The target is a DUF4219 domain-containing protein from Araneus ventricosus.

Target sequence: MEIMNFARIEPLNDSNYGIWSMKIEALLDAKDLFEEVIENEEPKITENDPESVREHKAWSKKNKEAMGILVLSLTAEQAIIYKGIKKAKDIWNEIKLRFEGAVEDRKIDLMLELTSLKKSQSESIEEYLTRAQGLC

Starting minibinder sequence: SPSIYETAFGRLLAKNYSEEEAEEMWELVFEILDAAEGDIKKYQRKLGRFILKVEINPDNVEELLEELRELLEEVKEDAQ

Modelled complex:
């Protein structure tokens, strides 16, 4: 892991959510964090079940690491918005809610949709563009 | 058609590479997206790792280009 180059990662902004989310998801996945702390639910602690406590401890360690990665990928101003949120999953989803559909990221998403739909069915270009405009 | 500089991805490439290098990477990514069609999500994490490498460790251009070429071959084989 090349932690010394982490500072080169452009912080999230109004124009880069698409690629920011792709590379941060890939980073979290490479560290075995994304599935466990973003996709999955926090494991339940059951009384008189030491295995449930150990599972939660393992999750908590991964959650803290994922939180650190997410916060470091934000500006200080943005990190304040999410202060007090304790689960990486909740920060990730809040960022997604706030930034999904940004104009610049929408252009790369539109390219993906245009390529996909043009090749996979007989939809006309005009019909495709009308549907893609609805994504704005 | 969209300009390479109108996307955050294109601007990332332009920040790290010469015009020729950025265009080559851009064209490979476009070919990958085109070949993947409706299955783009299947390759999203590999594209994400590429984007991350460009930002964190951009210097080995030939290794990065070969990574894209290998992904393109994977997408084409999966599409048959």
């Amino acid at each position: 892991m090349e932690i010394m180059n982490f500072a080169r990662i452009e912080p999230l902004n109004d124009s880069n959510y698409g690629i920011w989310s792709m590379k941060i998801e890939a980073l979290l996945d490479a560290k075995d964090l994304f599935e466990e702390v973003i996709e999955n639910e926090e494991p339940k602690i059951t009384e008189n079940d030491p295995e449930s406590v150990r599972e939660h401890k393992a999750w908590s360690k991964k959650n803290k690491e994922a939180m650190g990665i997410l916060v470091l990928s934000l500006t200080a101003e943005q990190a304040i918005i999410y202060k007090g949120i304790k689960k990486a999953k909740d920060i990730w989803n809040e960022i997604k809610l706030r930034f999904e559909g940004a104009v610049e990221d929408r252009k790369i998403d539109l390219m993906l949709e245009l390529t996909s739909l043009k090749k996979s069915q007989s939809e006309s270009i005009e019909e495709y563009l009308t549907r893609a405009q609805g994504l704005c | 058609s969209p300009s390479i500089y109108e996307t955050a991805f294109g601007r990332l490439l332009a920040k790290n590479y010469s015009e020729e290098e950025a265009e080559e990477m851009w064209e490979l990514v476009f070919e990958i997206l085109d070949a993947a069609e409706g299955d783009i999500k299947k390759y999203q994490r590999k594209l994400g790792r590429f984007i991350l490498k460009v930002e964190i460790n951009p210097d080995n251009v030939e290794e990065l280009l070969e990574e894209l070429r290998e992904l393109l071959e994977e997408v084409k084989e999966d599409a048959q």

Every structure and binding outcome here is a computed prediction, and nothing has been measured.

Binder L12, in helix 1, rests against target I19. Suppose someone swaps in L12->Y. Would that be a predicted upgrade for binding?

Prediction: No, a downgrade. The variant cannot be placed reliably on the target, perhaps because tyrosine is too bulky or polar beside I19. The starting design remains the reference, meaning the best design so far, on which each variant is built.

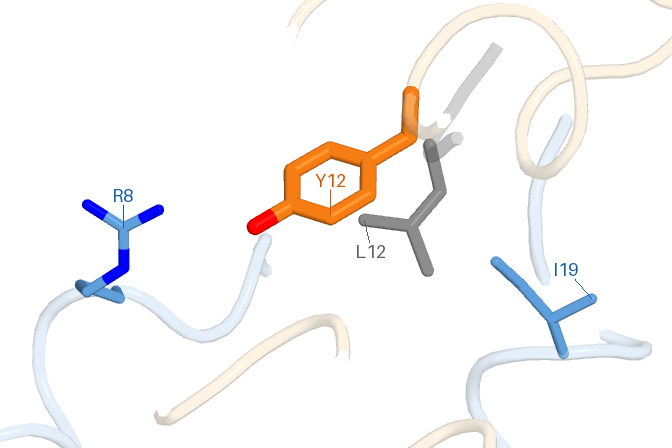
L12->Y near target R8 and I19, with the old side chain gray, the new one orange and target residues blue. Each close-up shows one of several predicted models, with close polar atoms joined by dashes; the text goes by what most predictions agree on, which may be fewer bonds.

Binder M25, in helix 2, has no consistent contact with the target. Does M25->Q strengthen predicted binding?

Prediction: Yes, it does, and Q25 joins the reference. Glutamine makes no lasting contact either, but the binder shifts, bringing its Y5 against target M22 and its R45 against target E25, while its A8 and E55 lose some packing. The benefit seems indirect.

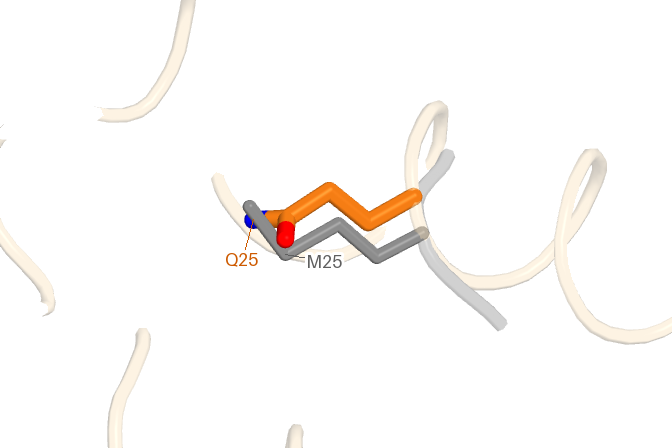
M25->Q, with no target residue close enough to draw.

Binder F9, in helix 1, lies against target I19 and M22. Is the F9->L variant predicted to strengthen or weaken binding?

Prediction: Weaken it, by a lot. No dependable binding arrangement emerges. Leucine is still hydrophobic, so this patch probably needs the reach or flat face of the ring as well.

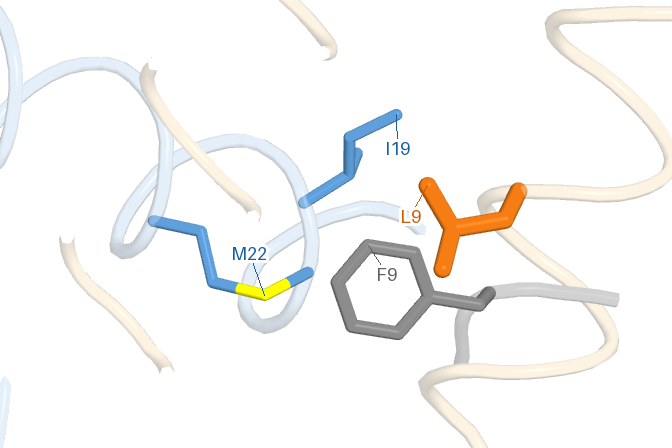
F9->L beside target I19 and M22.

Binder Y5, in helix 1, contacts target M22, while R69 in helix 4 has no regular target partner. Would swapping in Y5->F and R69->K upgrade predicted binding?

Prediction: Yes, an upgrade, and both mutations carry forward. F5 meets target G18 as well as M22, while K69 forms no lasting contact. Dropping the hydroxyl may help the ring settle on this nonpolar stretch of helix, though neither mutation is tested alone.

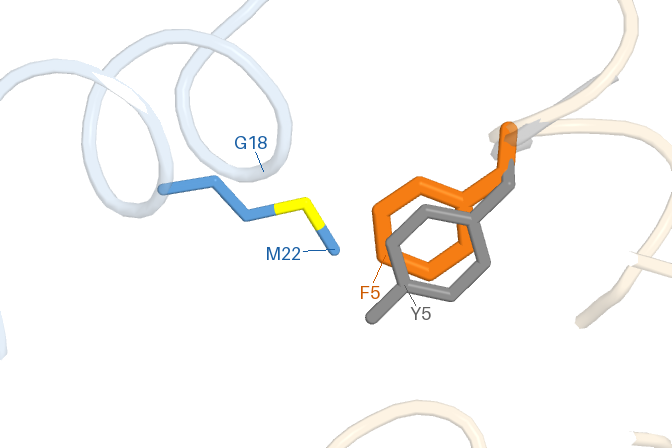
Y5->F beside target G18 and M22.

In binder helix 2, E23 forms a salt bridge with target K119, touches S124 and I125, and hydrogen-bonds to the I125 backbone. Binder F30, in the same helix, has no stable target contact. Do E23->R and F30->Y strengthen predicted binding?

Prediction: No, it gets weaker. R23 only grazes target L129, while Y30 meets target I125 and Y128. The binder moves, its R49 gaining a salt bridge to target D29 as its F5 and L47 leave target M22. The new contacts apparently cannot repay those lost.

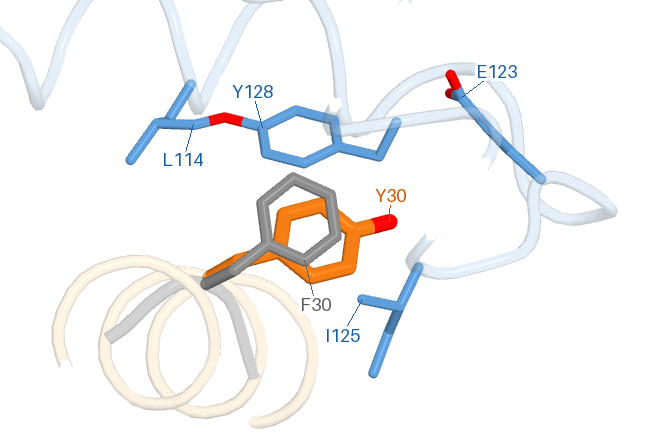
F30->Y among target L114, E123, I125 and Y128.

Binder I4, in helix 1, contacts target L110, and binder L47, in helix 3, contacts target M22. Is the variant with I4->N and L47->H predicted to strengthen or weaken binding?

Prediction: Weaken it greatly, leaving the binder's position uncertain. Both mutations put polar groups against hydrophobic partners, which likely costs packing, but their shares cannot be separated.

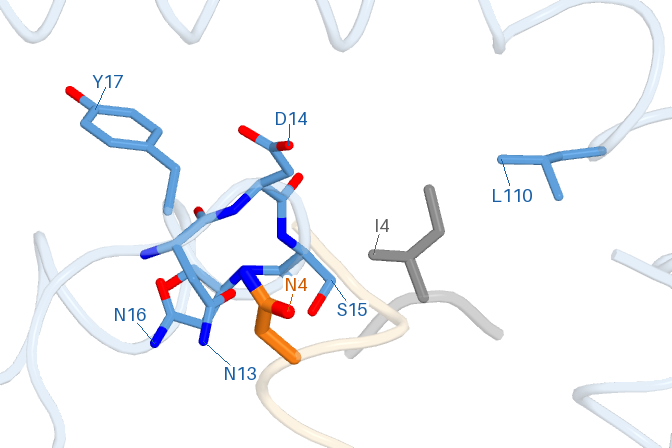
I4->N near target S15, N16 and L110.

Binder R45, in helix 3, lies along target E25 and D29 and forms salt bridges with both. Binder F30, in helix 2, lacks a regular partner. Suppose someone swaps in F30->D and R45->K. Is that a predicted upgrade?

Prediction: No, a large downgrade, with no reliable complex. Lysine keeps the charge but may span the acidic pair less well than arginine's broad tip. Aspartate could also destabilize helix 2, so either mutation may be responsible.

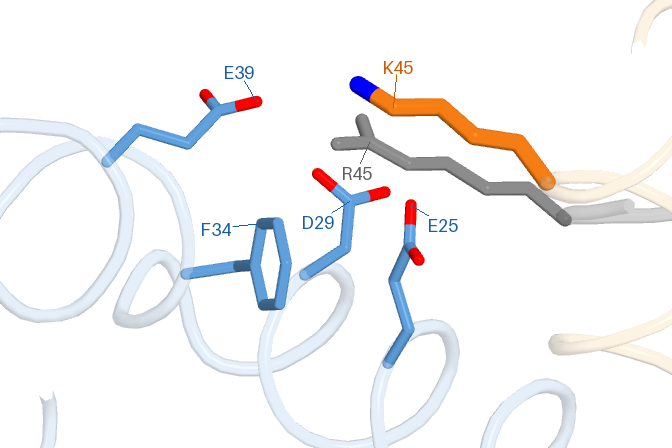
R45->K with target E25, D29, F34 and E39.

Further along helix 3, binder E55 forms a salt bridge with target K23 and backbone-mediated hydrogen bonds with R8 and E10, despite sitting near E10's negative charge. Binder R45 pairs with target E25 and D29. Do R45->K and E55->L strengthen predicted binding?

Prediction: No, it gets much weaker, and the binder finds no clear seat. Leucine removes the possible repulsion from E10 but also the attraction to K23, plausibly a poor trade. R45->K may contribute too.

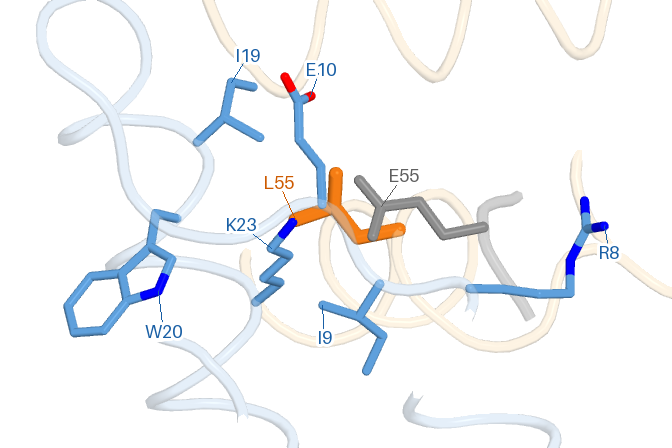
E55->L near target R8, I9, E10 and K23.

Binder S3, in the opening loop, makes no persistent contact, while I56 in helix 3 nestles against target N5 and I9. Is the variant with S3->R and I56->F predicted to strengthen or weaken binding?

Prediction: Weaken it sharply. There is no trustworthy complex to inspect. A rigid ring might crowd the target loop where isoleucine fits, although the added charge at binder position 3 cannot be ruled out.

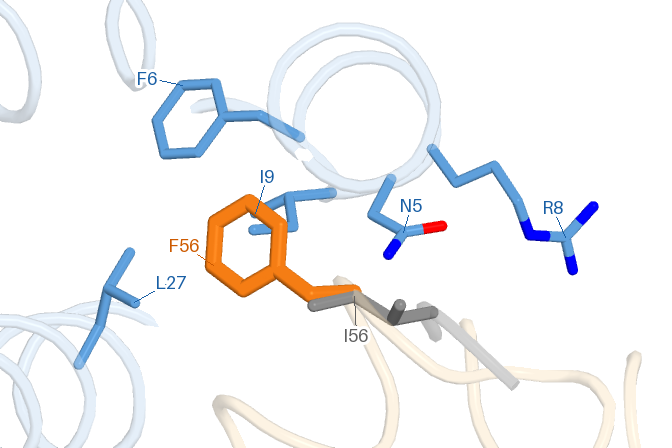
I56->F near target N5, F6, R8, I9 and L27.

In the current reference, binder F9 in helix 1 leans on target I19. Would swapping in F9->D be a predicted upgrade?

Prediction: No, a steep downgrade, with no settled placement. Burying a carboxylate against isoleucine is generally costly. Since leucine fails here too, the simplest shared explanation is loss of the large aromatic ring.

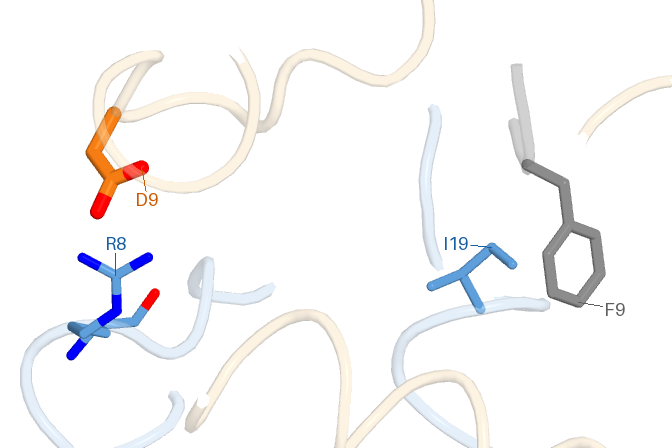
F9->D near target R8 and I19.

Binder A14, in helix 1, just brushes target L129. Does A14->K strengthen predicted binding?

Prediction: No, it gets weaker. K14 finds no lasting partner, and the binder repositions. Its A8 gains target N16 and its R49 gains target A26 and D29, but its F5 and F9 lose their hold on target G18, I19 and M22. That aromatic packing appears to be worth more than its replacements.

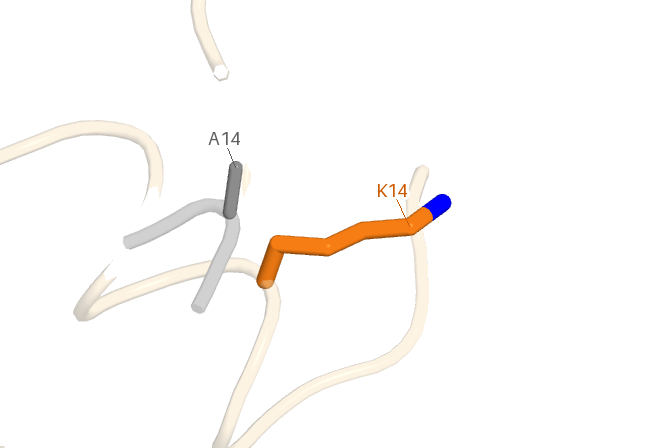
A14->K, with no target residue near enough to show.

Binder N16, in helix 1, lightly touches target R8, and binder I40, in helix 3, skims target M22. Is the variant with N16->M and I40->L predicted to strengthen or weaken binding?

Prediction: Weaken it severely, with no convincing docked arrangement. The faint original contacts do not explain so large a loss.

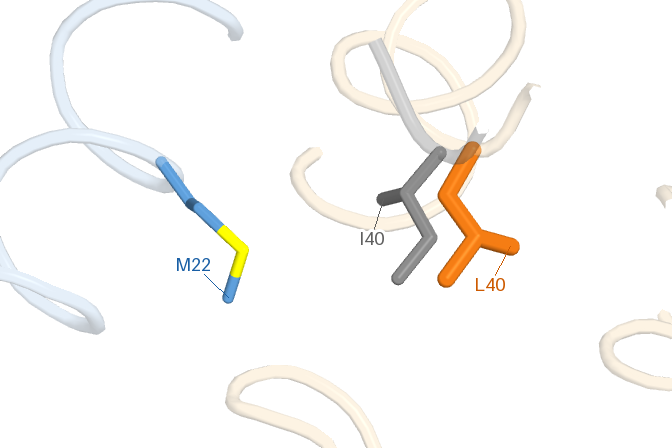
I40->L beside target M22.

Binder L52, in helix 3, sits among target I9, K23, A26 and L27. Suppose someone swaps in L52->F. Would predicted binding improve?

Prediction: No, this is a major downgrade, and the binder's placement becomes unreliable. Leucine is already closely surrounded, so the site probably lacks room for a phenyl ring, however hydrophobic it is.

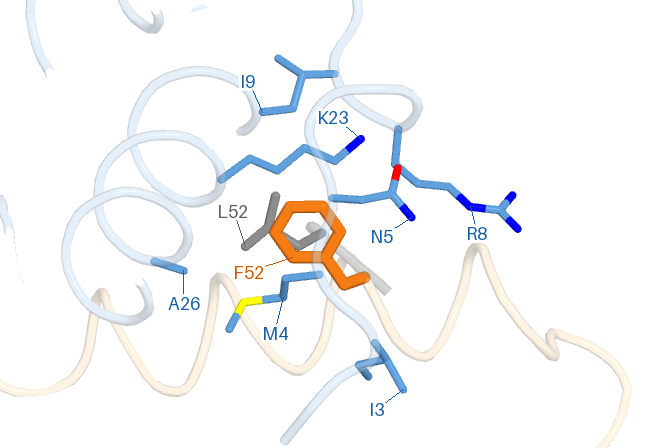
L52->F near target M4, I9, K23 and A26.

Binder E19, in helix 2, makes only glancing contact with target S124. Does E19->D strengthen predicted binding?

Prediction: No, it gets far weaker, and no clear binding mode remains. The contact alone does not account for this. Aspartate keeps the charge but is shorter and generally less favorable within helices, so a change in the binder's own structure is possible.

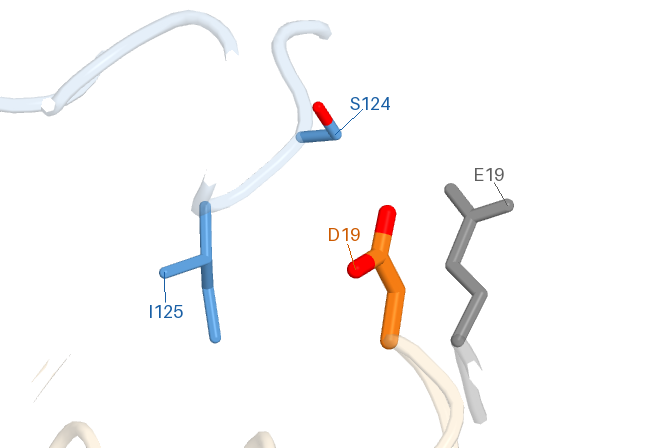
E19->D beside target S124 and I125.

Binder E6, in helix 1, grazes target Y128, while binder E23, in helix 2, holds its salt bridge to target K119 and its contacts with S124 and I125. Is the variant with E6->D and E23->N predicted to strengthen or weaken binding?

Prediction: Weaken it greatly, with no dependable complex. Both side chains get shorter, and neutral asparagine cannot keep the salt bridge. E23 may therefore matter to this reference, but both variants that replace it carry another mutation.

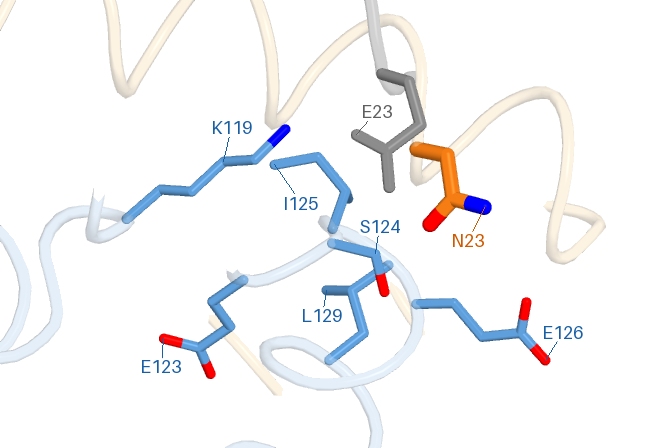
E23->N near target K119, S124 and I125.

In binder helix 1, G10 brushes target I125 and L129, and A14 also brushes L129. Would swapping in G10->Q and A14->K together be a predicted upgrade?

Prediction: Yes, an upgrade, and both enter the reference. Neither new side chain holds a target contact, but the binder shifts. Its I4 meets target S15, its F5 reaches target I19, and its R11 forms a salt bridge with target E10, while its Q44 leaves target M22. Because A14->K alone hurts the same reference, G10->Q makes the difference in this pairing, perhaps by firming up the helix where glycine is flexible.

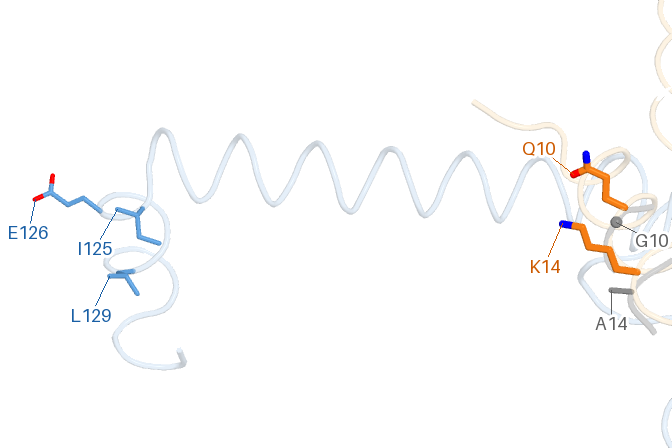
G10->Q and A14->K with target I125, E126 and L129.

Binder Y17 sits in the loop after helix 1, without a consistent target contact. Does Y17->F strengthen predicted binding?

Prediction: Yes, it does, and F17 is kept. It makes no persistent contact either, but binder Q44 regains its packing against target M22. Removing the hydroxyl may adjust how the binder's helices sit together, though the contacts do not show how.

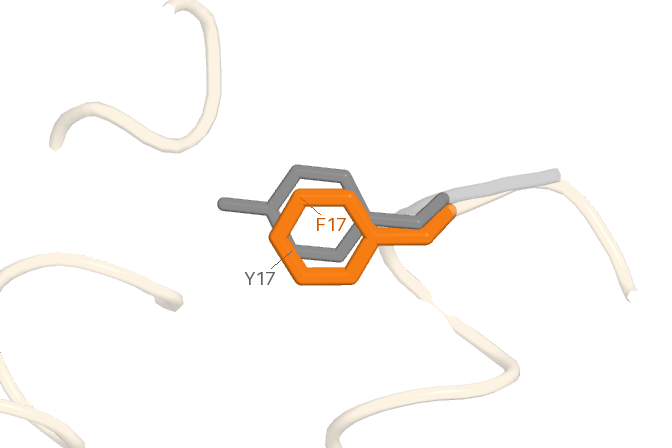
Y17->F, with no target residue within drawing distance.

Binder A8, in helix 1, lightly touches target S15, N16 and I19. Binder E55, in helix 3, pairs with target K23 and engages the loop from R8 to E10. Is the variant with A8->E and E55->V predicted to strengthen or weaken binding?

Prediction: Weaken it drastically, leaving no reliable placement. Glutamate may crowd the space around binder position 8, and valine, like leucine earlier, cannot form the K23 salt bridge. Either could drive the loss.

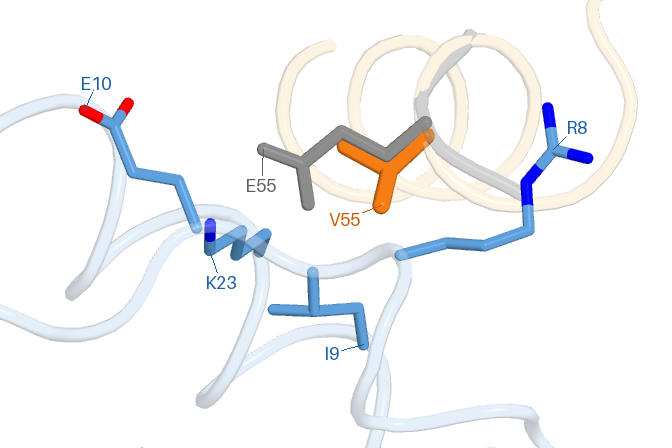
E55->V with target R8, I9, E10 and K23.

Binder R11, in helix 1, now only skims target S15, while binder L52, in helix 3, fits against target K23, A26 and L27. Suppose someone swaps in R11->K and L52->A. Would that upgrade predicted binding?

Prediction: No, it is a large downgrade, and the complex becomes uncertain. Alanine probably leaves a gap where phenylalanine seems too big, although R11->K may share the blame.

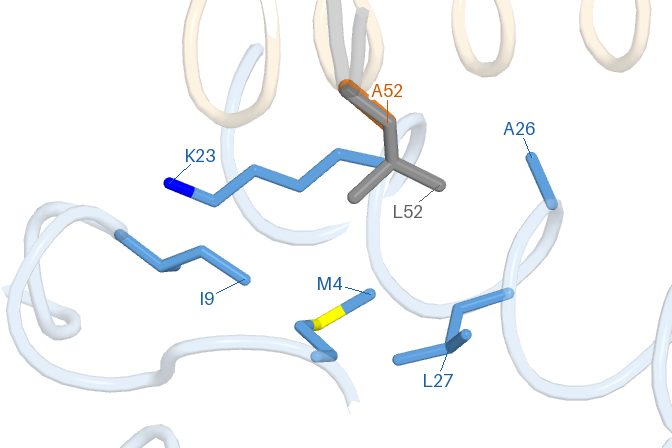
L52->A among target M4, I9, K23, A26 and L27.

The best design overall is the reference reached with Y17->F. It carries Y5->F, G10->Q, A14->K, Y17->F, M25->Q and R69->K, has a confidently modelled interface, and is predicted to bind far better than the start.

Final sequence: SPSIFETAFQRLLKKNFSEEEAEEQWELVFEILDAAEGDIKKYQRKLGRFILKVEINPDNVEELLEELKELLEEVKEDAQ

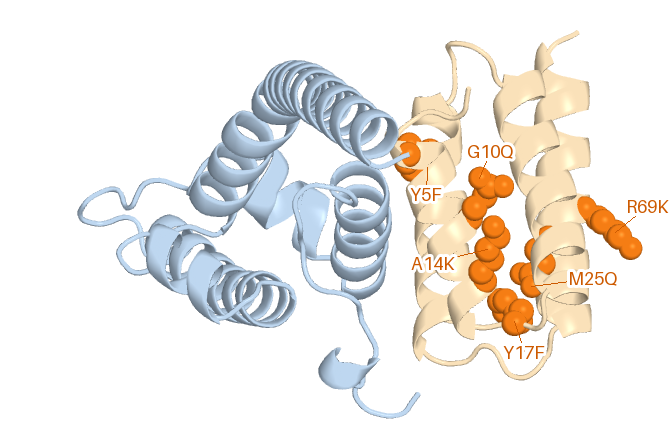
The whole final complex, with the target pale blue, the binder pale orange and side chains that differ from the start as orange spheres.

For this target, the predictions favor a binder that covers the nonpolar helix face at G18, I19 and M22. Binder helix 1 supplies the aromatic rings of F5 and F9, with I4 alongside on target S15, and helix 3 adds aliphatic L47 and I51. A medium-sized hydrophobic side chain seems to suit binder position 52, against target K23, A26 and L27, and position 56, against target M4 and I9.

Around that core, the predictions favor matched polar groups. Binder R45 bridges target E25 and D29, binder Q44 hydrogen-bonds to E25, and binder E55 pairs with target K23 beside the R8 to E10 loop. Positions without direct contacts also deserve attention, since binder Q25, F17 and the Q10 and K14 pair all improve predicted binding.

The clearest things to avoid are replacing the binder's F9 ring with a smaller or charged side chain and putting aromatic rings at its L12 or L52. Paired mutations also caution, less conclusively, against changing binder R45, L47, E55 or I56. Even a conservative swap such as E19->D can be costly, and new contacts elsewhere are not predicted to pay off when the binder's rings lose their hold on target I19 or M22.